Side-chain swaps in a nanobody against a bacterial thiamine-binding protein

The target is a thiamine-binding protein domain-containing protein from bacteria.

Target sequence: MNCALALQTLPRVESDEEVVRIVDEVIAYIDSTGLEYYVGPFETTVEGDLEQIMEIIKFSQLKAIEAGAPSVSSYIKLVYSPEKHILTTDEKISKYHK

Starting nanobody, numbered sequentially rather than by an antibody scheme: QVQLVESGGGLVQPGGSLRLSCAASGFTFEDYAMTWVRQAPGKGPEWIATIWLDGSTMYADSTKGRFTISRDNAKNTLYLQMTSLKPEDTALYYCARVYKSVYYFDVKEYRGPGTQVTVSS

Computed backbone of the complex, before any changes:
Amino acid sequence: MNCALALQTLPRVESDEEVVRIVDEVIAYIDSTGLEYYVGPFETTVEGDLEQIMEIIKFSQLKAIEAGAPSVSSYIKLVYSPEKHILTTDEKISKYHK
Amino acid sequence: QVQLVESGGGLVQPGGSLRLSCAASGFTFEDYAMTWVRQAPGKGPEWIATIWLDGSTMYADSTKGRFTISRDNAKNTLYLQMTSLKPEDTALYYCARVYKSVYYFDVKEYRGPGTQVTVSS
């Protein structure tokens, strides 16, 4: 894999309950893709190839709208390394979880 | 015990059609979204399509218009109808149960062993 994503989806809805519901639906979409992912307190990280990551970004927006948000904002961090394998989330955090 | 078993794969010529099935047992099938994913040798998983509880569907761009995901809750079965098959569709196809969680979930992936689809002249 050559790409890592950190995604925070911020649906523009009126209630905290609706925010949680819609974010959970976006995470379920990410789960459905079969890519390795980790849900953190602020963001979900996903590892894959560049094209897979771009697909995740696209369909996460579409899923938030389909789930009922009139609009959505997102914070996105990308790491792309075409010739060097990047560390997986497991590799980055494994020494801190014993 | 959760079990998913795929069938319907095989050898098919370019332009051909196949229908894959995924038989589910050991859980309440209608309570879960279901997905199809494929994997070619030496590649990572490639998402194909997901069917949600409300019956809505999502398709990857590579398969949109050629593949149709559906389910029969009475038979605990998920389907993938494939048409206009191309050599690049050659892969192991597997179904998986989509886990729903509010926050911080650590849920083992439940997927079947897969069925091989080979598109070749």

Every structure and every change in binding described here is a computed prediction, and none has been measured.

Problem. The first round makes the swap Val98Leu in the binder's CDR3 loop. Is this variant worth pursuing for binding?

Solution. No, it is predicted to bind far worse than the starting design. Val98 rests against Ala28, Asp31 and Ser32 on a target helix, and with leucine the nanobody has no reliable placement on the target. Leucine is also hydrophobic, but it is longer and branches farther from the backbone, so the trouble is probably shape. The starting design remains the parent, the best design so far and the one on which the next swap is made.

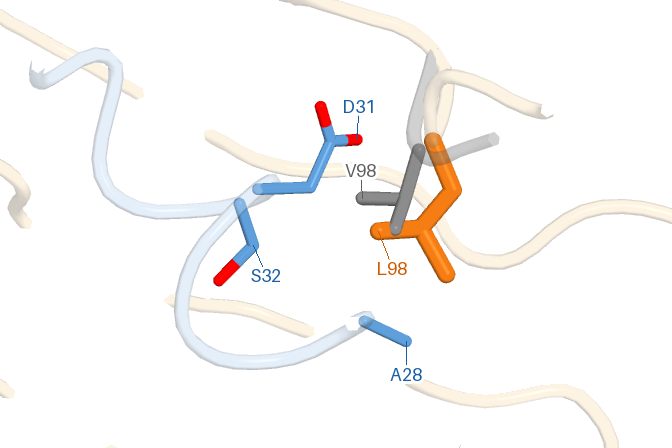
Val98Leu laid onto the parent's pose beside target Ala28, Asp31 and Ser32, with the old side chain gray, the new one orange and the target's residues blue. The close-ups each come from a single predicted structure, whose polar contacts are dashed; the discussion ignores those that don't recur across predictions.

Problem. True or false: compared with the parent, Val98Tyr changes predicted binding very little.

Solution. False; predicted binding deteriorates sharply. Where valine lies close against the target helix, tyrosine yields no trustworthy complex. A site that suits a small side chain seems unlikely to have room for an aromatic ring and its hydroxyl.

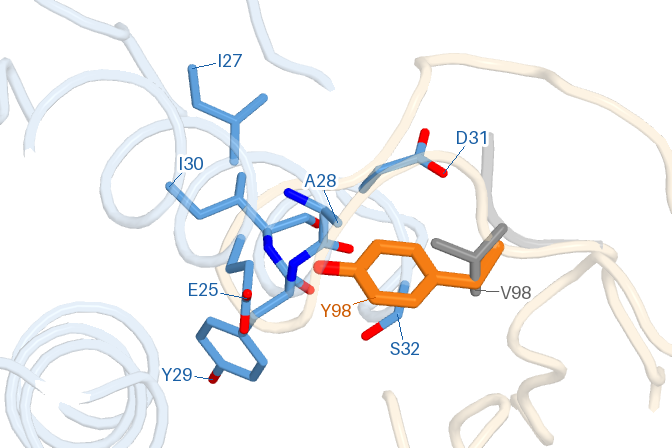
Val98Tyr laid onto the parent's pose, with target residues including Ala28, Tyr29, Asp31 and Ser32.

Problem. I'm curious whether Thr35Asn/Val98Lys, which alters CDR1 and CDR3 together, leaves the target bound more firmly than the parent does.

Solution. No, far less firmly, according to the prediction. The parent's Thr35 touches target Ser32 and hydrogen-bonds to its backbone, and Val98 leans on the same serine. The variant finds no dependable position. Asparagine may misplace the hydrogen bond, and lysine may push a long, charged chain into a tight space, but their effects cannot be separated here.

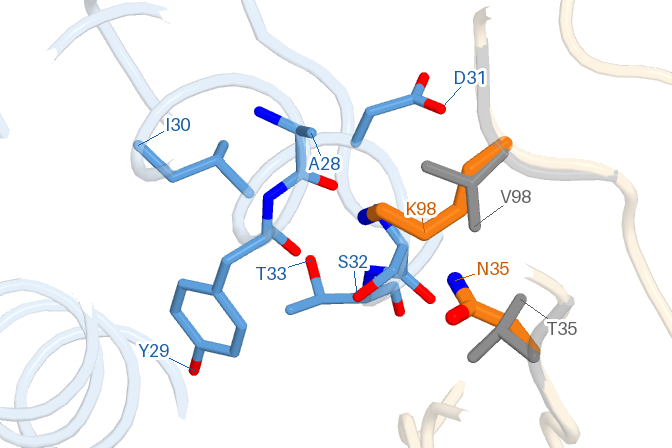
Thr35Asn/Val98Lys laid onto the parent's pose, along target residues Ala28 to Thr33.

Problem. Tag the Ser101Pro variant, a swap farther along CDR3, with one of: better, worse, tie.

Solution. Better, in predicted binding. Serine only grazes Asp24 on the target helix, whereas proline settles against it. Proline's ring offers a compact surface for packing and also restricts the backbone, which may hold this part of the loop against the target. This variant becomes the parent.

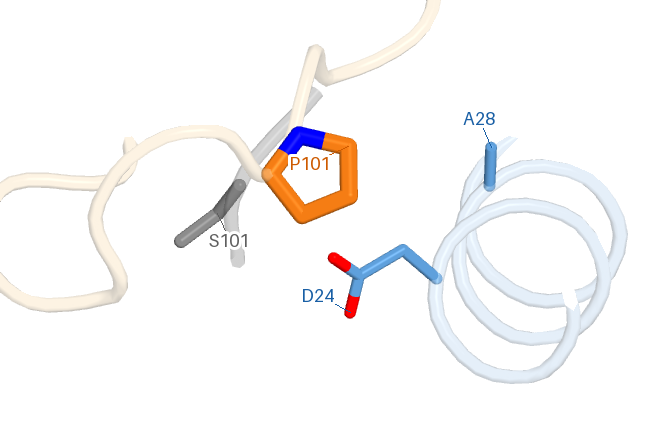
Ser101Pro beside target Asp24 and Ala28.

Problem. Is Met58Leu/Val98Gly, with one swap in CDR2 and one in CDR3, worth pursuing for binding?

Solution. No, it is expected to bind much worse. In the parent, Met58 lies against the target's aromatic Tyr29 and Phe59, while Val98 meets target Ala28 and Ser32. No convincing complex forms for the variant. Leucine replaces a flexible chain with a branched one and glycine removes a side chain altogether, so either patch of packing could be at fault.

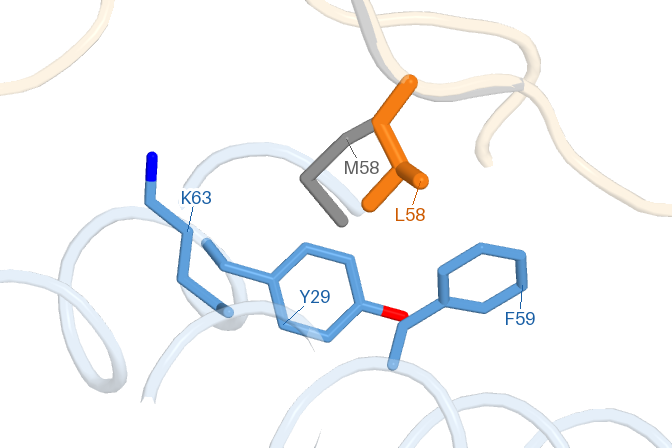
The Met58Leu swap laid onto the parent's pose, near target Tyr29, Phe59 and Lys63.

Problem. True or false: Pro101Gly, in CDR3, makes very little difference to the parent's computed binding.

Solution. False; computed binding deteriorates. Proline sits against target Asp24, and glycine keeps no lasting contact with the target. Both serine and glycine now trail proline, which suggests that the ring's packing, its stiffness or both are useful at this position. The parent keeps Pro101.

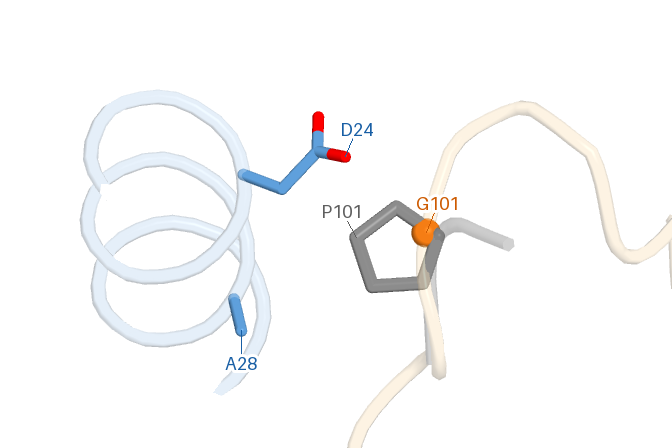
Pro101Gly beside target Asp24 and Ala28.

Problem. I would welcome your view on Trp52Phe/Tyr99Gly, in CDR2 and CDR3. Does it hold the target more firmly than the parent does?

Solution. No, the modelled hold is much less firm. The parent's Trp52 spans target Ala28, Tyr29 and Lys63, and its Tyr99 both touches target Asp31 and makes a backbone hydrogen bond to it. With the two swaps, the nanobody's placement becomes uncertain. Phenylalanine covers less surface than tryptophan, and glycine may loosen the backbone that makes the bond, but this round cannot apportion the loss.

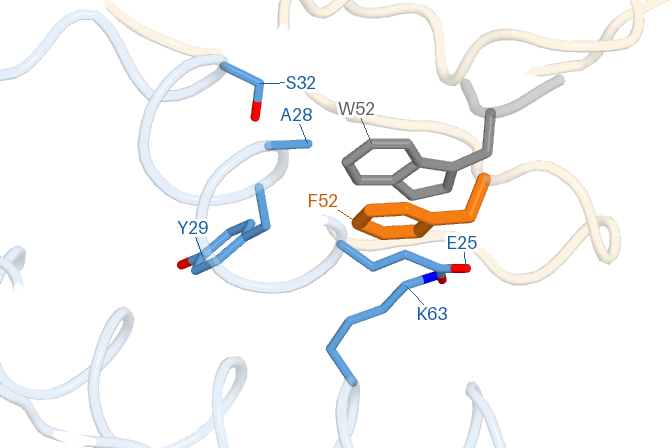
The Trp52Phe swap among target Glu25, Ala28, Tyr29, Ser32 and Lys63.

Problem. Which tag fits Met58Leu/Tyr99Gly against the parent: better, worse or tie?

Solution. Worse, by a wide predicted margin. The swaps alter the binder's contact with target Tyr29 and Phe59 along with the residue that bonds to target Asp31, and no credible bound arrangement emerges. Each swap has so far appeared only with a partner, so neither can yet take the blame.

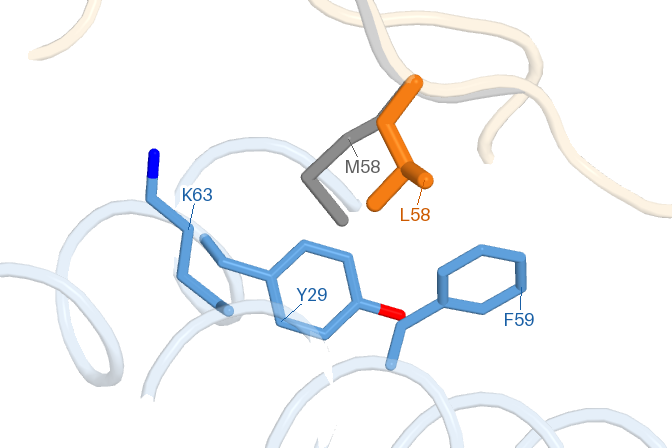
Met58Leu superimposed on the parent's pose, with target Tyr29, Phe59 and Lys63.

Problem. Phe105Arg/Val107Asp trades two hydrophobic CDR3 side chains for charged ones. Is the variant worth pursuing for binding?

Solution. Yes, it is predicted to bind better. Although Phe105 touches target Val39 in the starting design, neither position keeps a steady contact in the parent or in this variant. Elsewhere, binder Asp61 loses a backbone hydrogen bond to target Glu55. The contacts therefore do not explain the gain. Charged side chains may simply suit a stretch of loop that faces water. Both swaps pass into the new parent, with their separate contributions unknown.

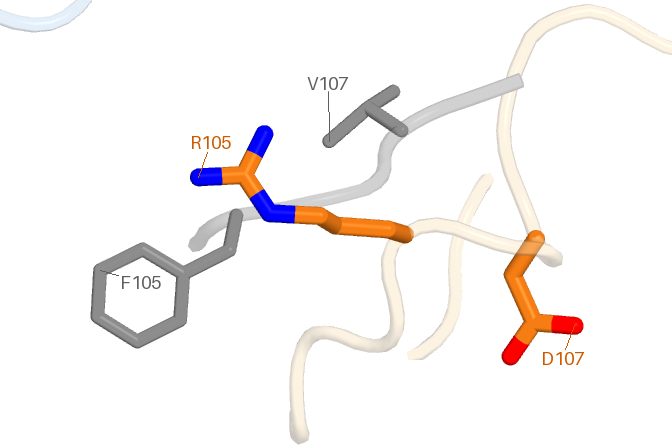
Phe105Arg/Val107Asp with the old binder laid onto the new pose and no target residue near enough to draw.

Problem. True or false: compared with this parent, Thr35Gly/Tyr59Asn, in CDR1 and CDR2, changes predicted binding very little.

Solution. False; binding is predicted to weaken. Glycine gives up Thr35's packing and hydrogen bond with target Ser32, while binder position 59 only brushes target Phe59, whether as tyrosine or asparagine. Binder Trp52 leaves target Ala28 to lie against Glu25 and bond to its backbone, and binder Ser56 gains a hydrogen bond to target Lys63. These new contacts evidently do not compensate. Losing the threonine is the likelier cause, though it is not tested alone.

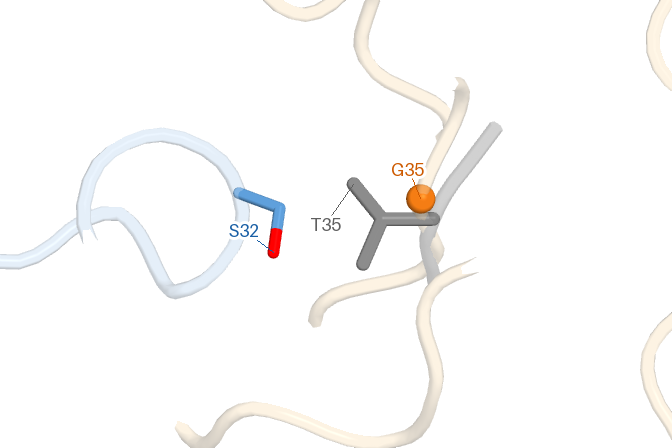
The Thr35Gly swap beside target Ser32.

Problem. I wonder whether Val98Leu/Tyr99Ile, at neighbouring CDR3 positions, gives a firmer grip on the target than the parent has. What do you think?

Solution. No, the computed grip is far weaker. The parent sets Val98 against target Ala28 and Ser32 and bonds to target Asp31 through the backbone of Tyr99, whereas the variant cannot be placed with any assurance. Val98Leu is damaging alone in the first round, so this result says little about isoleucine at 99.

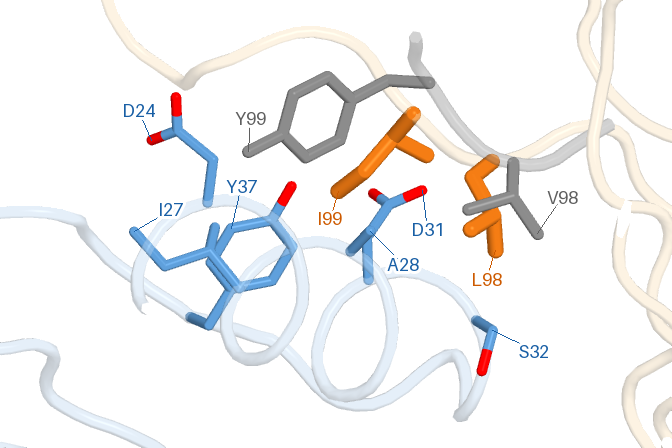
Val98Leu/Tyr99Ile laid onto the parent's pose, with target residues including Ala28, Asp31, Ser32 and Tyr37.

Problem. Give Met58Pro/Val98Tyr one of three tags: better, worse, tie.

Solution. Worse, and the predicted drop is large. The parent's contacts from Met58 to target Tyr29 and Phe59, and from Val98 to target Ala28 and Ser32, give way to a poorly defined complex. Proline lacks methionine's reach and may distort the backbone, but tyrosine at 98 has already done badly alone and could account for the result.

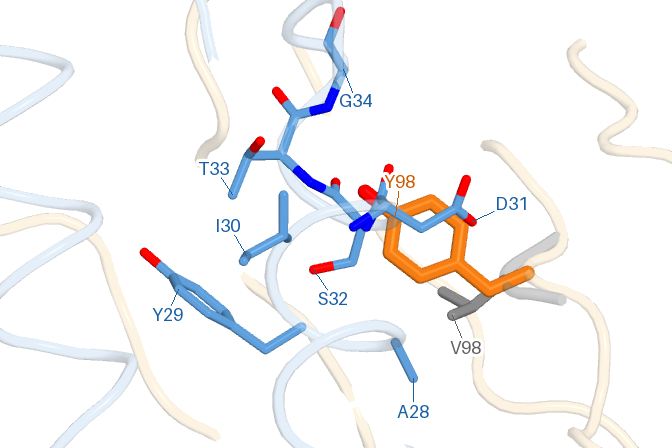
The Val98Tyr swap laid onto the parent's pose, along target residues Ala28 to Gly34.

Problem. Val98Ile keeps valine's branching next to the backbone and adds one carbon. Is it worth pursuing for binding?

Solution. No, its modelled binding is far worse. Valine fits against target Ala28 and Ser32, yet even this close relative leaves the binding arrangement in doubt. Isoleucine, leucine and tyrosine are all larger than valine, and each is costly alone. The simplest inference is that the helix lies too close to admit extra bulk.

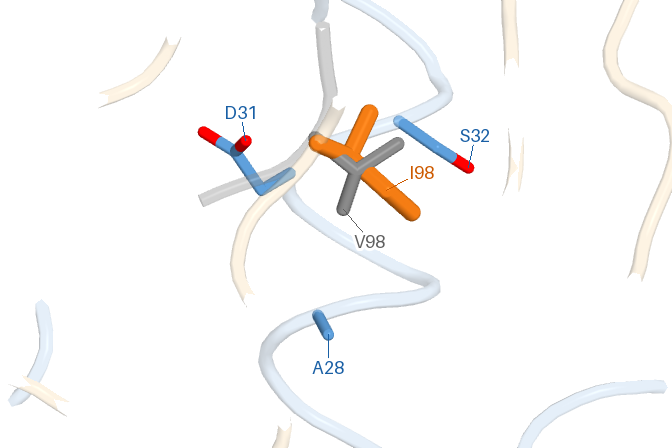
Val98Ile beside target Ala28, Asp31 and Ser32.

Problem. True or false: Arg97Ser, at the base of CDR3, leaves predicted binding close to the parent's.

Solution. True; the two are predicted to bind about equally. Arginine and serine each make only glancing contact with target Asp31. Binder Asp61 regains its backbone hydrogen bond to target Glu55, while binder Glu109 now sits near the like charge of target Asp31. An arginine near an aspartate need not form a useful salt bridge, and this one appears to add little. The parent stays as it is, with Arg97.

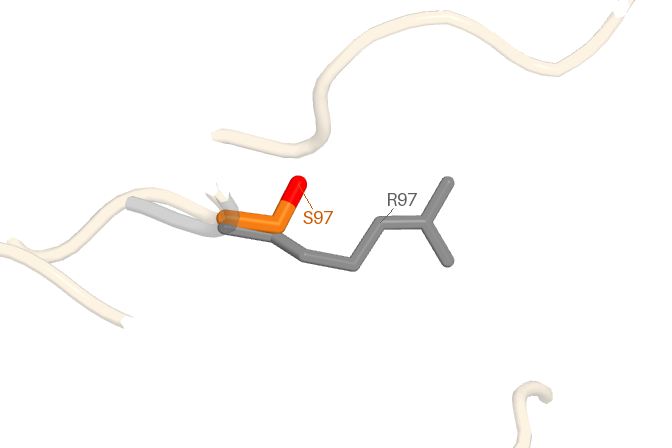
Arg97Ser, with no target residue near enough to draw.

Problem. I'd value your thoughts on Met58Leu by itself. Is the target bound more firmly than it is by the parent?

Solution. No, much less firmly in the prediction. Methionine nestles against target Tyr29 and Phe59, and leucine produces no reliable complex. Methionine's unbranched chain and polarizable sulfur often suit aromatic rings, and leucine's fork probably cannot follow the same path. This swap could explain both earlier pairs that contain it, which leaves the individual effects of Val98Gly and Tyr99Gly unknown.

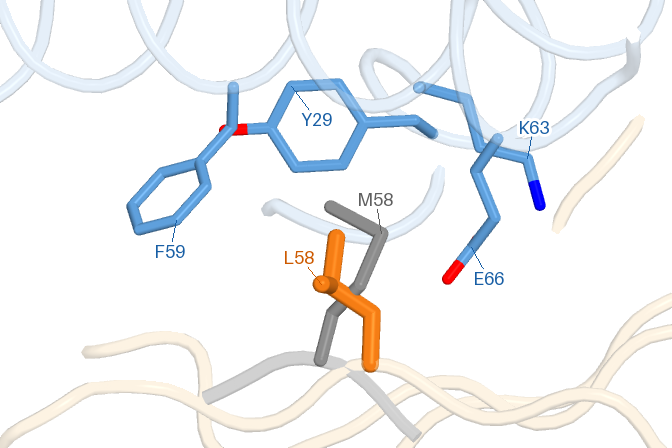
Met58Leu among target Tyr29, Phe59, Lys63 and Glu66.

Problem. Better, worse or tie: how would you tag Trp52Met, in CDR2?

Solution. Worse, with a steep fall in expected binding. Tryptophan covers target Ala28, Tyr29 and Lys63, and with methionine the nanobody has no well-defined seat. A broad, rigid ring can meet a methyl group, another ring and a lysine's carbon chain at once, which a thin, flexible side chain presumably cannot.

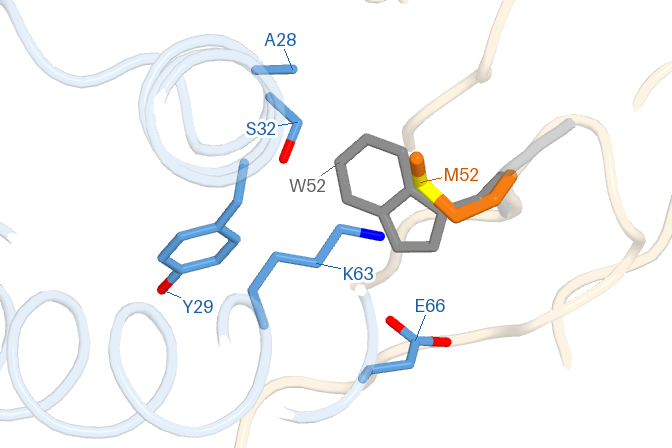
Trp52Met laid onto the parent's pose, near target Ala28, Tyr29, Ser32, Lys63 and Glu66.

Problem. Is Val98Leu worth pursuing for binding now that the parent carries Pro101, Arg105 and Asp107?

Solution. No, it is again predicted to bind far worse. Valine's fit against target Ala28 and Ser32 is replaced by an uncertain placement of the whole nanobody. The swaps farther along CDR3 apparently make no extra room at position 98.

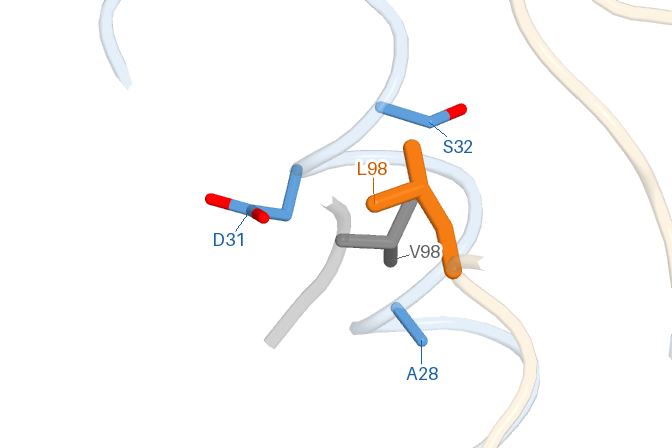
Val98Leu beside target Ala28, Asp31 and Ser32.

Problem. True or false: compared with the parent, Val102Gly in CDR3 changes computed binding very little.

Solution. False; computed binding improves. Val102 has no persistent contact with the target, and glycine only skims target Asp24. The larger change is next door, where binder Pro101 now also rests against target Glu25 and Ala28. Glycine allows backbone angles that valine resists, and may let the loop lay its proline more fully on the helix. This variant becomes the parent.

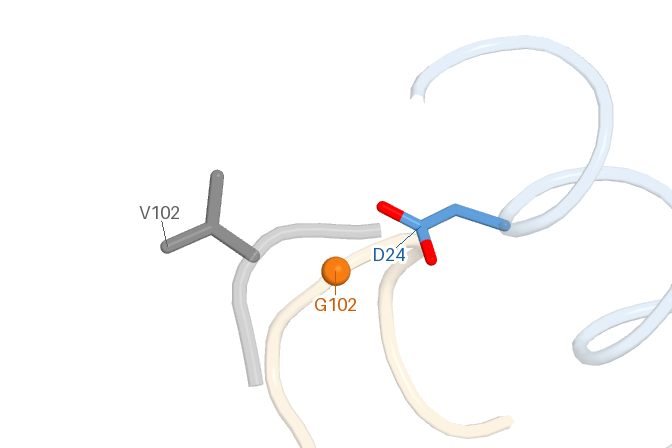
Val102Gly beside target Asp24.

Problem. I'm curious what you expect of Met58Asn in CDR2. Does it leave the target more firmly bound than the new parent does?

Solution. No, the predicted hold is far looser. Methionine's packing against target Tyr29 and Phe59 gives way to a complex too uncertain to interpret. Asparagine is shorter and polar, and since hydrophobic leucine also does poorly, the site seems to need methionine's length and flexibility as well as its nonpolar surface. Met58 stays.

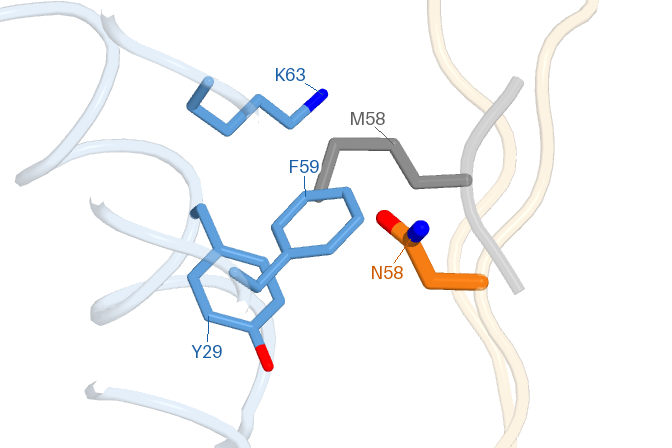
Met58Asn near target Tyr29, Phe59 and Lys63.

The best design overall carries Ser101Pro/Val102Gly/Phe105Arg/Val107Asp. It is predicted to bind far better than the starting nanobody, and its interface is modelled with confidence.

Its sequence: QVQLVESGGGLVQPGGSLRLSCAASGFTFEDYAMTWVRQAPGKGPEWIATIWLDGSTMYADSTKGRFTISRDNAKNTLYLQMTSLKPEDTALYYCARVYKPGYYRDDKEYRGPGTQVTVSS

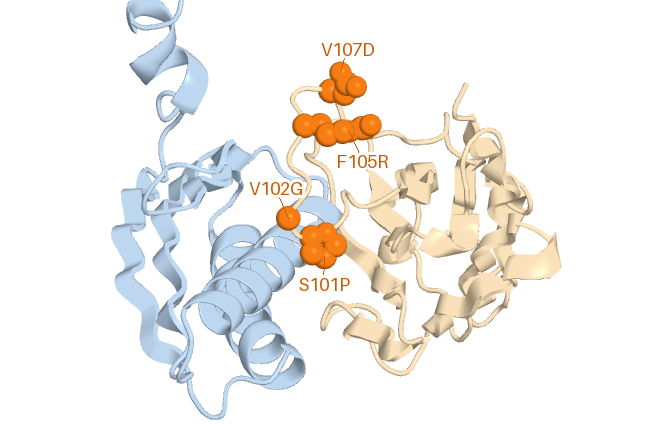
The whole final complex, with the target pale blue, the binder pale orange and the side chains that differ from the start as orange spheres.

What, then, does this target want from a binder? The predictions favor a close fit to its helical surface, along Asp24 to Thr33 and across to Phe59 and Lys63. On the binder, that means a small valine at 98 against target Ala28, Asp31 and Ser32, a broad tryptophan at 52 over target Ala28, Tyr29 and Lys63, and a flexible methionine at 58 against target Tyr29 and Phe59. They also favor keeping binder Thr35, which bonds to the backbone of target Ser32, and binder Tyr99, whose backbone bonds to target Asp31, though the evidence for both comes only from paired swaps.

Other binder residues support the modelled interface without being tested. Trp47 lies against target Tyr29, Thr33, Glu55 and Phe59, Pro45 meets target Gly34 and Gln52, Thr50 hydrogen-bonds to target Ser32, and Asp61 forms a salt bridge with target Lys58.

The predicted gains all lie in the binder's CDR3: proline at 101 to rest on the target helix, glycine beside it at 102, and arginine at 105 together with aspartate at 107, which make no steady contact. The predictions argue against serine or glycine at 101, anything bulkier than valine at 98, a slimmer side chain at 52, and a branched or polar replacement at 58, however conservative the swap may look.